# Nanobody swaps against a LysR family transcriptional regulator

Target, a LysR family transcriptional regulator from Bacteroidota (possibly one domain of it): MTAKQDLTGPVLSVRGRFWINIEGVSRLGKGKIELLEKIRDAGTLLKAAAELNIPYRQAWSKVQSMNKLQDYPVVVLRHGGKDRGSARVTEFGNNLINAFRIIESNLEKFLEDQASILEFPREETPEDQGR

Starting nanobody, the first parent sequence: QVQLVESGGGLVQAGGSLRLSCTASGRTSSLDIYAWFRQAPGKEREFLATVSWSNGSAYYMDSVKGRFTISRDKGKNTVYLQMDSLKPEDTAVYYCTAFALRDLLKGYWGQGTQVTVSS

The predicted pose of the binder on its target:
């Protein structure tokens, strides 16, 4: 008889995705937020795209989609020059990034709490019993 | 209308610690999210960490996870950045910023506090 026996089974977890939806303009999910963060750090779209291992044209397209709210750009781009142009995240862009990351943190915490009440039925295995 | 004032900067040896404070005054009741940035000479401002005023939820850049901790004290109207295991590359001016979720176009910034980490 094994009165103190460790039981093992798969651990259940809960995953979720969300995005900030600017109605009629853009859907900002984790991918676009990551691009904004890299632009903020790197100062150019070319460097940000390289850091994310995506083509420059793809990064450009994502920026254009986020900037469709023309009076409130998320990123300001300047063409040409020694550094192949520059890119700056606006105040609006910074606030969107930070809001997204706080919401994400709250969601992750909530999902972890919900997952803690889930339990996968366990079966004892010979290895666990033979320890 | 809203003022953010950073303090706690200074000179510290590598491996040391500092705690920065950001105290808000004025019409602060609408501010929902605070953050810390830094800027070294010749570089762009770098985001470090952000915290929700209401519930204390936080998010960190990977480069500072485990070394830096953001927190807030509602009673003192203050947000902190605890910086441990400091390195010379942490030398920068550190800025506090805040905004209201209902006004994403406007943010407030402090004047900055200098942190210098010597080797």
């Amino acid at each position: 008889m094994t009165a103190k026996q460790d039981l093992t089974g798969p651990v259940l977890s809960v995953r979720g995705r969300f995005w900030i939806n600017i109605e009629g303009v853009s859907r900002l999910g984790k991918g676009k937020i990551e691009l904004l963060e890299k632009i903020r750090d790197a100062g150019t779209l070319l460097k940000a795209a390289a850091e994310l291992n995506i083509p420059y044209r793809q990064a450009w397209s994502k920026v254009q989609s986020m900037n469709k709210l023309q009076d409130y750009p998320v990123v300001v781009l300047r063409h040409g020059g020694k550094d192949r142009g520059s890119a700056r995240v606006t105040e609006f862009g910074n606030n969107l990034i930070n809001a997204f990351r706080i919401i994400e943190s709250n969601l992750e915490k909530f999902l972890e709490d919900q997952a803690s009440i889930l339990e996968f039925p366990r079966e004892e295995t010979p290895e666990d019993q033979g320890r | 209308q809203v003022q953010l004032v950073e303090s706690g900067g200074g000179l510290v040896q590598a491996g040391g610690s500092l705690r920065l404070s950001c105290t808000a005054s004025g019409r602060t009741s609408s501010l929902d999210i605070y953050a810390w940035f830094r800027q070294a000479p010749g570089k762009e401002r770098e985001f470090l960490a952000t915290v929700s005023w209401s519930n204390g939820s936080a998010y960190y850049m990977d480069s500072v996870k485990g070394r830096f901790t953001i927190s807030r004290d509602k009673g003192k109207n203050t947000v902190y950045l605890q910086m441990d295991s400091l390195k010379p590359e942490d030398t920068a001016v550190y800025y506090c910023t805040a905004f209201a979720l209902r006004d994403l176009l406007k943010g407030y910034w402090g004047q900055g506090t200098q942190v210098t980490v010597s080797s």

Nothing here was measured: the interfaces were generated by a model, and the binding effects were predicted by scoring them. Residues are numbered sequentially along each chain, not by an antibody scheme.

## Trial 1: T50→R

Once T50→R was introduced, the predicted interaction between this binder and the target weakened sharply. The binder's T50, in CDR2, had rested against N98 and I102 on the target's helices. With arginine there, the model no longer settled on a trustworthy placement, so any new contacts are unknown. Arginine is much larger than threonine and carries a positive charge, and a likely reading is that this spot had no room for it. The parent sequence stayed as it was.

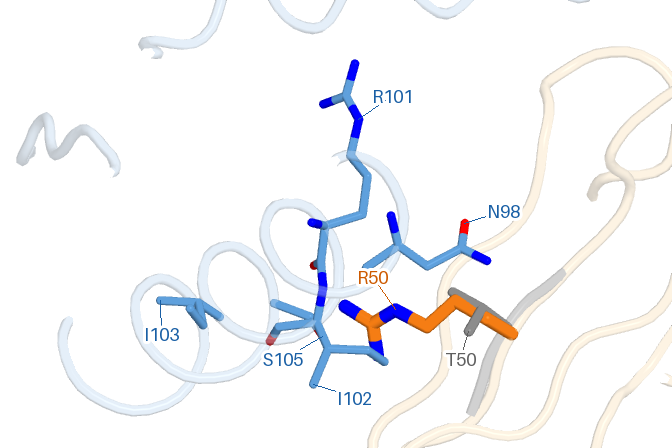
T50→R, new side chain in orange and old in gray, laid onto the earlier design's pose with target residues N98, R101, I102, I103 and S105 in blue. Throughout, dashed lines are the polar contacts of just the one model drawn; only those that persist from model to model count as bonds in the text.

## Trial 2: F99→Y with L104→N

Entry note: the F99→Y, L104→N variant was predicted to bind the target much less tightly than the parent sequence. Both residues sit in the binder's CDR3. F99 had lain against the target's N95, N98 and A99, while L104 had pressed on the target's F92 and made a hydrogen bond to N95 through its own backbone. The variant gave no reliable placement for either new side chain. Asparagine is polar and would probably suit the greasy face of F92 less well than leucine, but the two swaps came together and their shares can't be separated. Neither was kept.

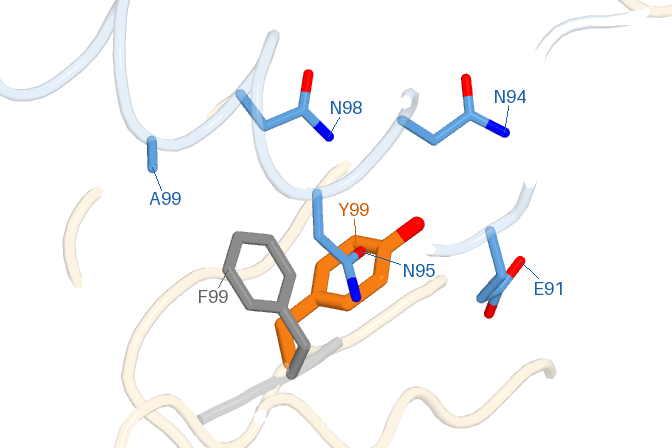
F99→Y, laid onto the earlier design's pose, with target residues E91, N94, N95, N98 and A99.

## Trial 3: S52→L with K106→V

Here's what S52→L with K106→V did to this binder: it lowered the predicted affinity. In CDR2, leucine at 52 still touched the target's I102, as serine had. In CDR3, position 106 had only a marginal contact with the target's N95 before and after. The visible loss was next door, where the binder's N55 gave up its hydrogen bond to the target's N106. The bulkier leucine may have disturbed that neighbor, though the pair can't be untangled. The parent sequence was unchanged.

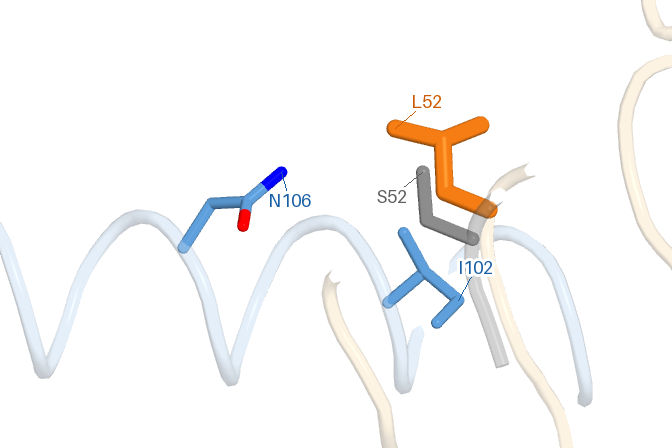
S52→L with target residues I102 and N106.

## Trial 4: T50→I

In the T50→I variant, recognition of the target was predicted to be much poorer. This was the same CDR2 position as in Trial 1, where the binder's threonine touched the target's N98 and I102. Isoleucine is uncharged and only modestly larger than threonine, yet again the model found no placement it could trust. Arginine and isoleucine share little except being bigger than threonine, so limited space is a reasonable inference, not a proven one. Threonine stayed in the parent sequence.

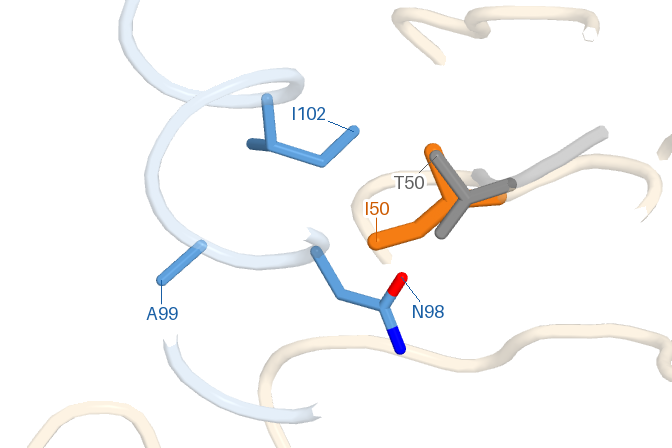
T50→I with target residues N98, A99 and I102.

## Trial 5: G107→D

Following G107→D, the target was predicted to be bound worse than by the parent sequence. The binder's G107, late in CDR3, had made only slight contact with the target's E91 and N95. Aspartate put a negative charge close to E91, which is also negative, and repulsion between them probably contributed to the loss. The model did show the binder's R45 forming a new salt bridge with E91, but this evidently did not make up the difference. Glycine remained.

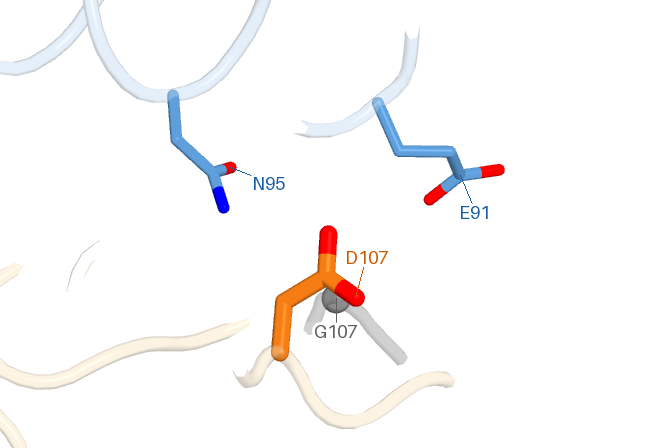
G107→D with target residues E91 and N95.

## Trial 6: N55→I

Record for N55→I. Predicted outcome: no real change in affinity. The binder's N55, in CDR2, had hydrogen-bonded to the target's N106. Isoleucine can't make that bond with its side chain, and it kept only a faint contact with the same residue. Since the prediction hardly moved, the bond was probably worth little here, or its loss was offset by something the contacts don't show. With no clear gain, the swap was not carried forward.

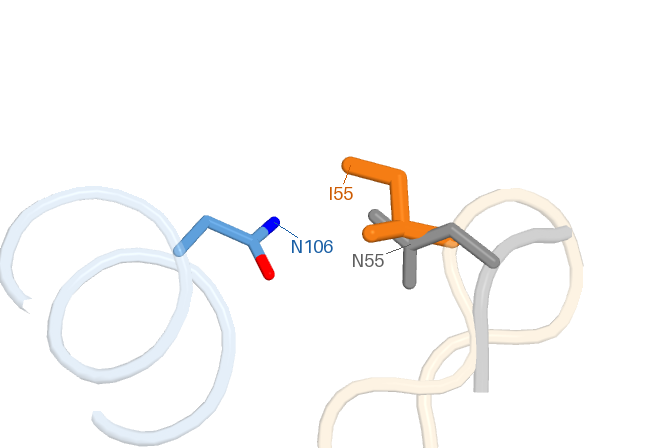
N55→I with target residue N106.

## Trial 7: N55→D

Once N55→D was introduced, the predicted interaction between this binder and the target weakened greatly. Aspartate is almost the same size as the asparagine it replaced, but it is negatively charged. The parent's hydrogen bond to the target's N106 could not be followed, because the variant had no dependable pose. Losing that bond is unlikely to be the whole story, since isoleucine lost it too at little predicted cost. The added charge is the more likely culprit, though the contacts don't show what it would have offended. The parent sequence kept N55.

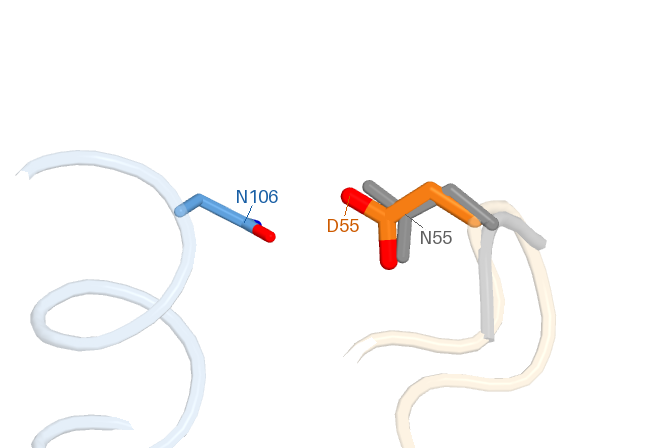
N55→D, laid onto the earlier design's pose, with target residue N106.

## Trial 8: S52→I

Entry note: the S52→I variant was predicted to bind the target far less tightly than the parent sequence. The binder's S52, in CDR2, had sat against the target's I102. An oily side chain might seem a natural partner for another isoleucine, but the model could not place this one with confidence. As with leucine in Trial 3, the replacement was larger than serine, so crowding is a plausible cause. This time the swap stood alone, so the predicted loss belongs to it. Serine stayed.

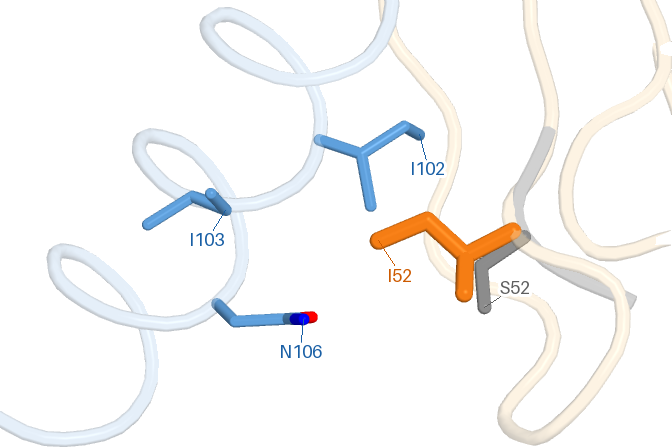
S52→I, laid onto the earlier design's pose, with target residues I102, I103 and N106.

## Trial 9: D103→N

Here's what D103→N did to this binder: it raised the predicted affinity. The binder's residue 103 is in CDR3, and it had no steady contact with the target either as aspartate or as asparagine. The contacts therefore don't explain the gain. The swap removed a negative charge while barely changing the side chain's size, so a longer-range charge effect is possible, but that is only a guess. The variant became the new parent sequence, and N103 was carried into what followed.

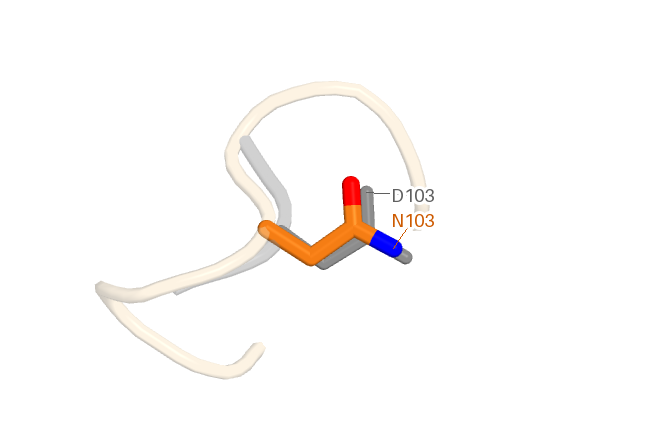
D103→N, with no target residue close enough to be drawn.

## Trial 10: I33→V with Y59→W

In the I33→V, Y59→W variant, recognition of the target was predicted to be poorer. In CDR1, the binder's I33 had touched the target's N98, A99 and I102; the smaller valine kept only I102. In CDR2, Y59 had both hydrogen-bonded to and lain against the target's R101. Tryptophan still lay against R101 and reached S105, but the hydrogen bond was gone.

Other contacts shifted as well. The binder's S57 traded its bond to N106 for one to S105, T50 lost I102, and W109 lost its bond to E91, while M61 gained D41 and L101 gained A99. Valine's smaller size and tryptophan's lack of a hydroxyl both fit the loss, but the pair hides which mattered more. The parent sequence stood.

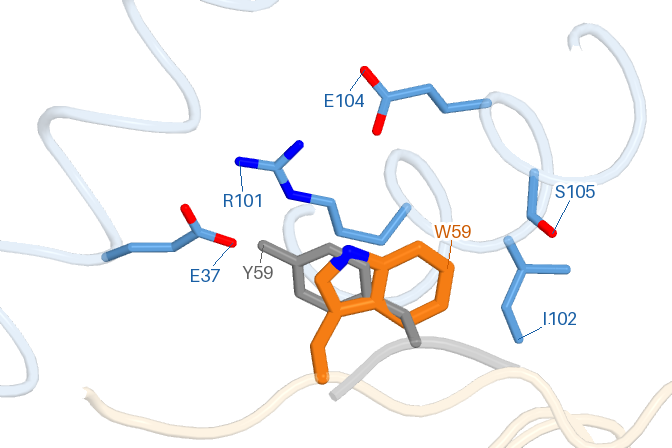
Y59→W with target residues E37, R101, I102, E104 and S105.

## Trial 11: F99→L

Following F99→L, the target was predicted to be bound much worse than by the parent sequence. The binder's F99, in CDR3, had covered the target's N95 and N98. Leucine still met N95 but lost N98, although the binder's F47 moved into contact with N98. Leucine is oily too, but it is smaller and has no aromatic ring, so the ring's broad surface was probably what this position needed. Phenylalanine was retained.

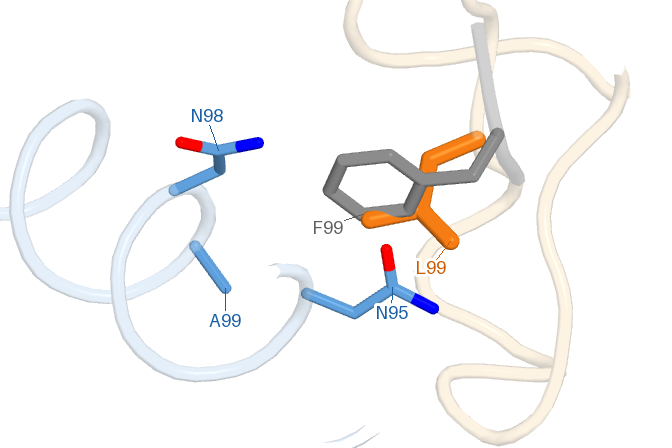
F99→L with target residues N95, N98 and A99.

## Trial 12: L105→F

Record for L105→F. Predicted outcome: essentially no change in affinity. The binder's L105, in CDR3, rested against Y72, in a loop of the target, and F92, on a helix. Phenylalanine touched the same two residues. Both side chains are oily, and both target partners are aromatic, so it makes sense that either could serve. Leucine stayed in the parent sequence.

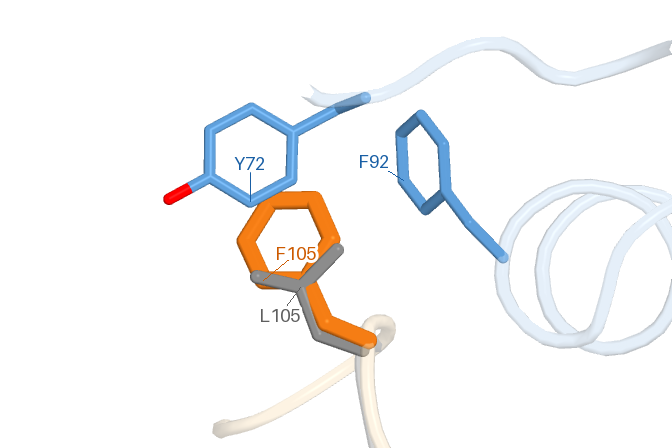
L105→F with target residues Y72 and F92.

## Trial 13: S57→I with A100→S

Once S57→I and A100→S were introduced, the predicted interaction between this binder and the target strengthened. In CDR2, the binder's S57 had hydrogen-bonded to the target's N106 and K109. Isoleucine gave up those bonds and instead lay against S105, N106 and K109. Position 100, in CDR3, had no steady contact before or after. The larger oily surface at 57 is the likelier source of the gain, but A100→S was never tested alone. Both swaps entered the new parent sequence, alongside N103.

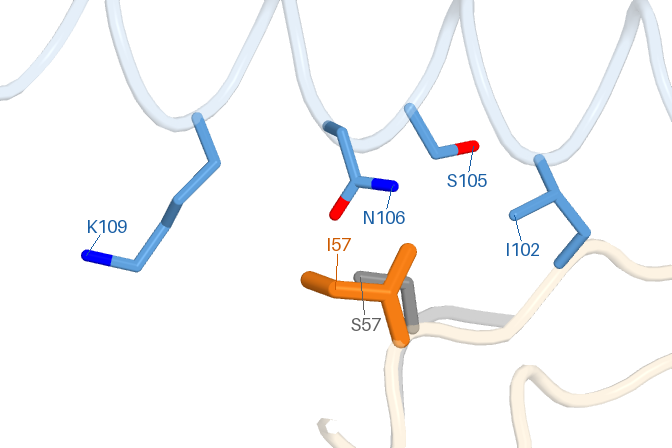
S57→I with target residues I102, S105, N106 and K109.

## Trial 14: I57→A with K106→R

Entry note: the I57→A, K106→R variant was predicted to bind the target less tightly than the parent sequence. The binder's I57 had lain against the target's S105, N106 and K109; alanine managed only slight contact with I102 and S105. At 106, arginine had the same marginal contacts with E91 and N95 as lysine, and the same positive charge. The loss of surface at 57 is thus the likelier cause, though the two were not separated. Neither swap was carried forward.

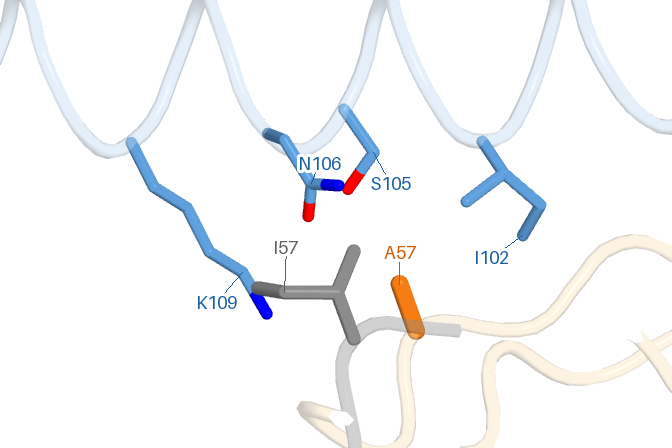
I57→A with target residues I102, S105, N106 and K109.

## Trial 15: I57→M with L105→I

Here's what I57→M with L105→I did to this binder: it left the predicted affinity about the same. Methionine at 57 still covered the target's S105, N106 and K109, and isoleucine at 105 still met Y72 and F92. Each swap exchanged one oily side chain for another of similar size, which fits the flat result, although opposing small effects could also cancel. The parent sequence kept I57 and L105.

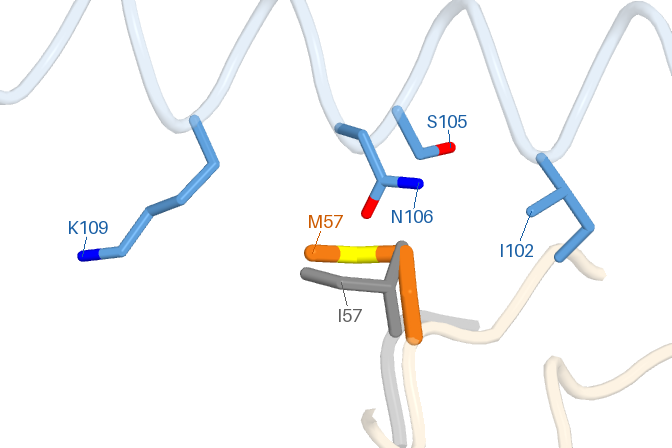
I57→M with target residues I102, S105, N106 and K109.

## Trial 16: I33→D with L101→M

In the I33→D, L101→M variant, recognition of the target was predicted to be far poorer. The binder's I33 had touched the target's N98, A99 and I102, while L101, in CDR3, had only grazed A99. Neither replacement could be placed reliably. Aspartate put a charge where an oily side chain had met I102, a probable reason for the loss, but L101→M came with it and can't be ruled out. The parent sequence was unchanged.

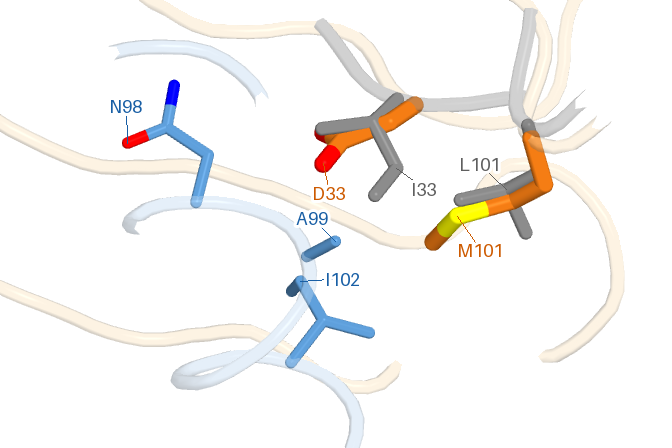
I33→D and L101→M with target residues N98, A99 and I102.

## Trial 17: S52→N with Y59→N

Following S52→N and Y59→N, the target was predicted to be bound much worse than by the parent sequence. Asparagine at 52 still touched the target's I102. At 59, tyrosine's hydrogen bond and broad contact with R101 gave way to faint touches on R101, I102 and S105. The binder's L101 gained contact with A99. Losing the large aromatic side chain at 59 probably did much of the harm, but the swap at 52 may have added to it. Neither was kept.

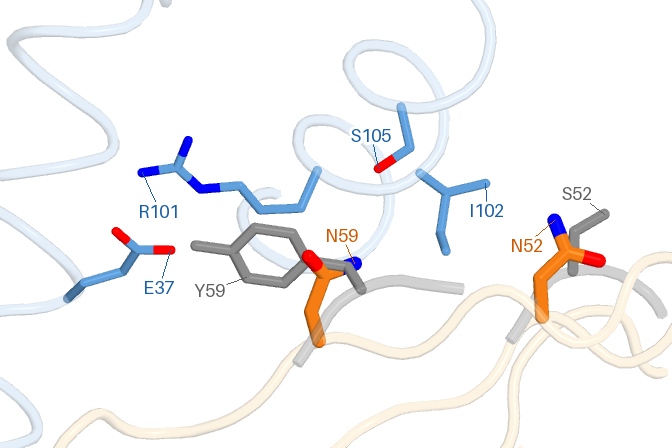
Y59→N and S52→N with target residues E37, R101, I102 and S105.

## The resulting design

The overall best was the parent sequence set in Trial 13, which carries D103→N, S57→I and A100→S. It was predicted to bind far better than the starting nanobody, with moderate confidence in its modelled interface.

Final design: QVQLVESGGGLVQAGGSLRLSCTASGRTSSLDIYAWFRQAPGKEREFLATVSWSNGIAYYMDSVKGRFTISRDKGKNTVYLQMDSLKPEDTAVYYCTAFSLRNLLKGYWGQGTQVTVSS

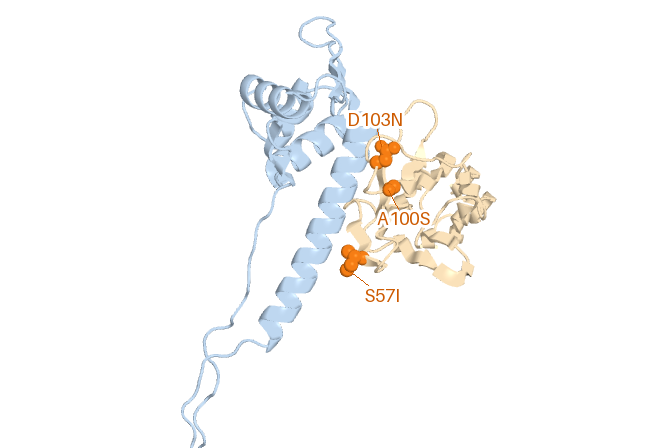
The whole final complex, target in pale blue and binder in pale orange, with the side chains that differ from the start as orange spheres.

## What this target wants from a binder

The predictions favor a binder that lays oily and aromatic side chains along the target's helices, with small residues where CDR2 runs close to N98 and I102. At 99, they favor phenylalanine over leucine against N95 and N98; tyrosine was tried only alongside a change at 104. At 105, leucine or phenylalanine serves equally well beside Y72 and F92, and isoleucine looks acceptable. At 57, isoleucine or methionine appears to suit the stretch from S105 to K109 and alanine seems too short, though every test there was paired with another swap.

Positions 50 and 52 are best left as threonine and serine. Every larger side chain tried at either place came with a predicted loss, though leucine and asparagine at 52 were tested only in pairs. Isoleucine at 33 and tyrosine at 59, the latter facing R101, also look worth keeping, again on paired evidence.

Negative charge is the main thing to avoid. Aspartate was predicted to hurt at 55 and 107 on its own, and at 33 in a pair, while removing it from 103 was predicted to help. At 55, a neutral residue seems to be enough, with or without the hydrogen bond to N106.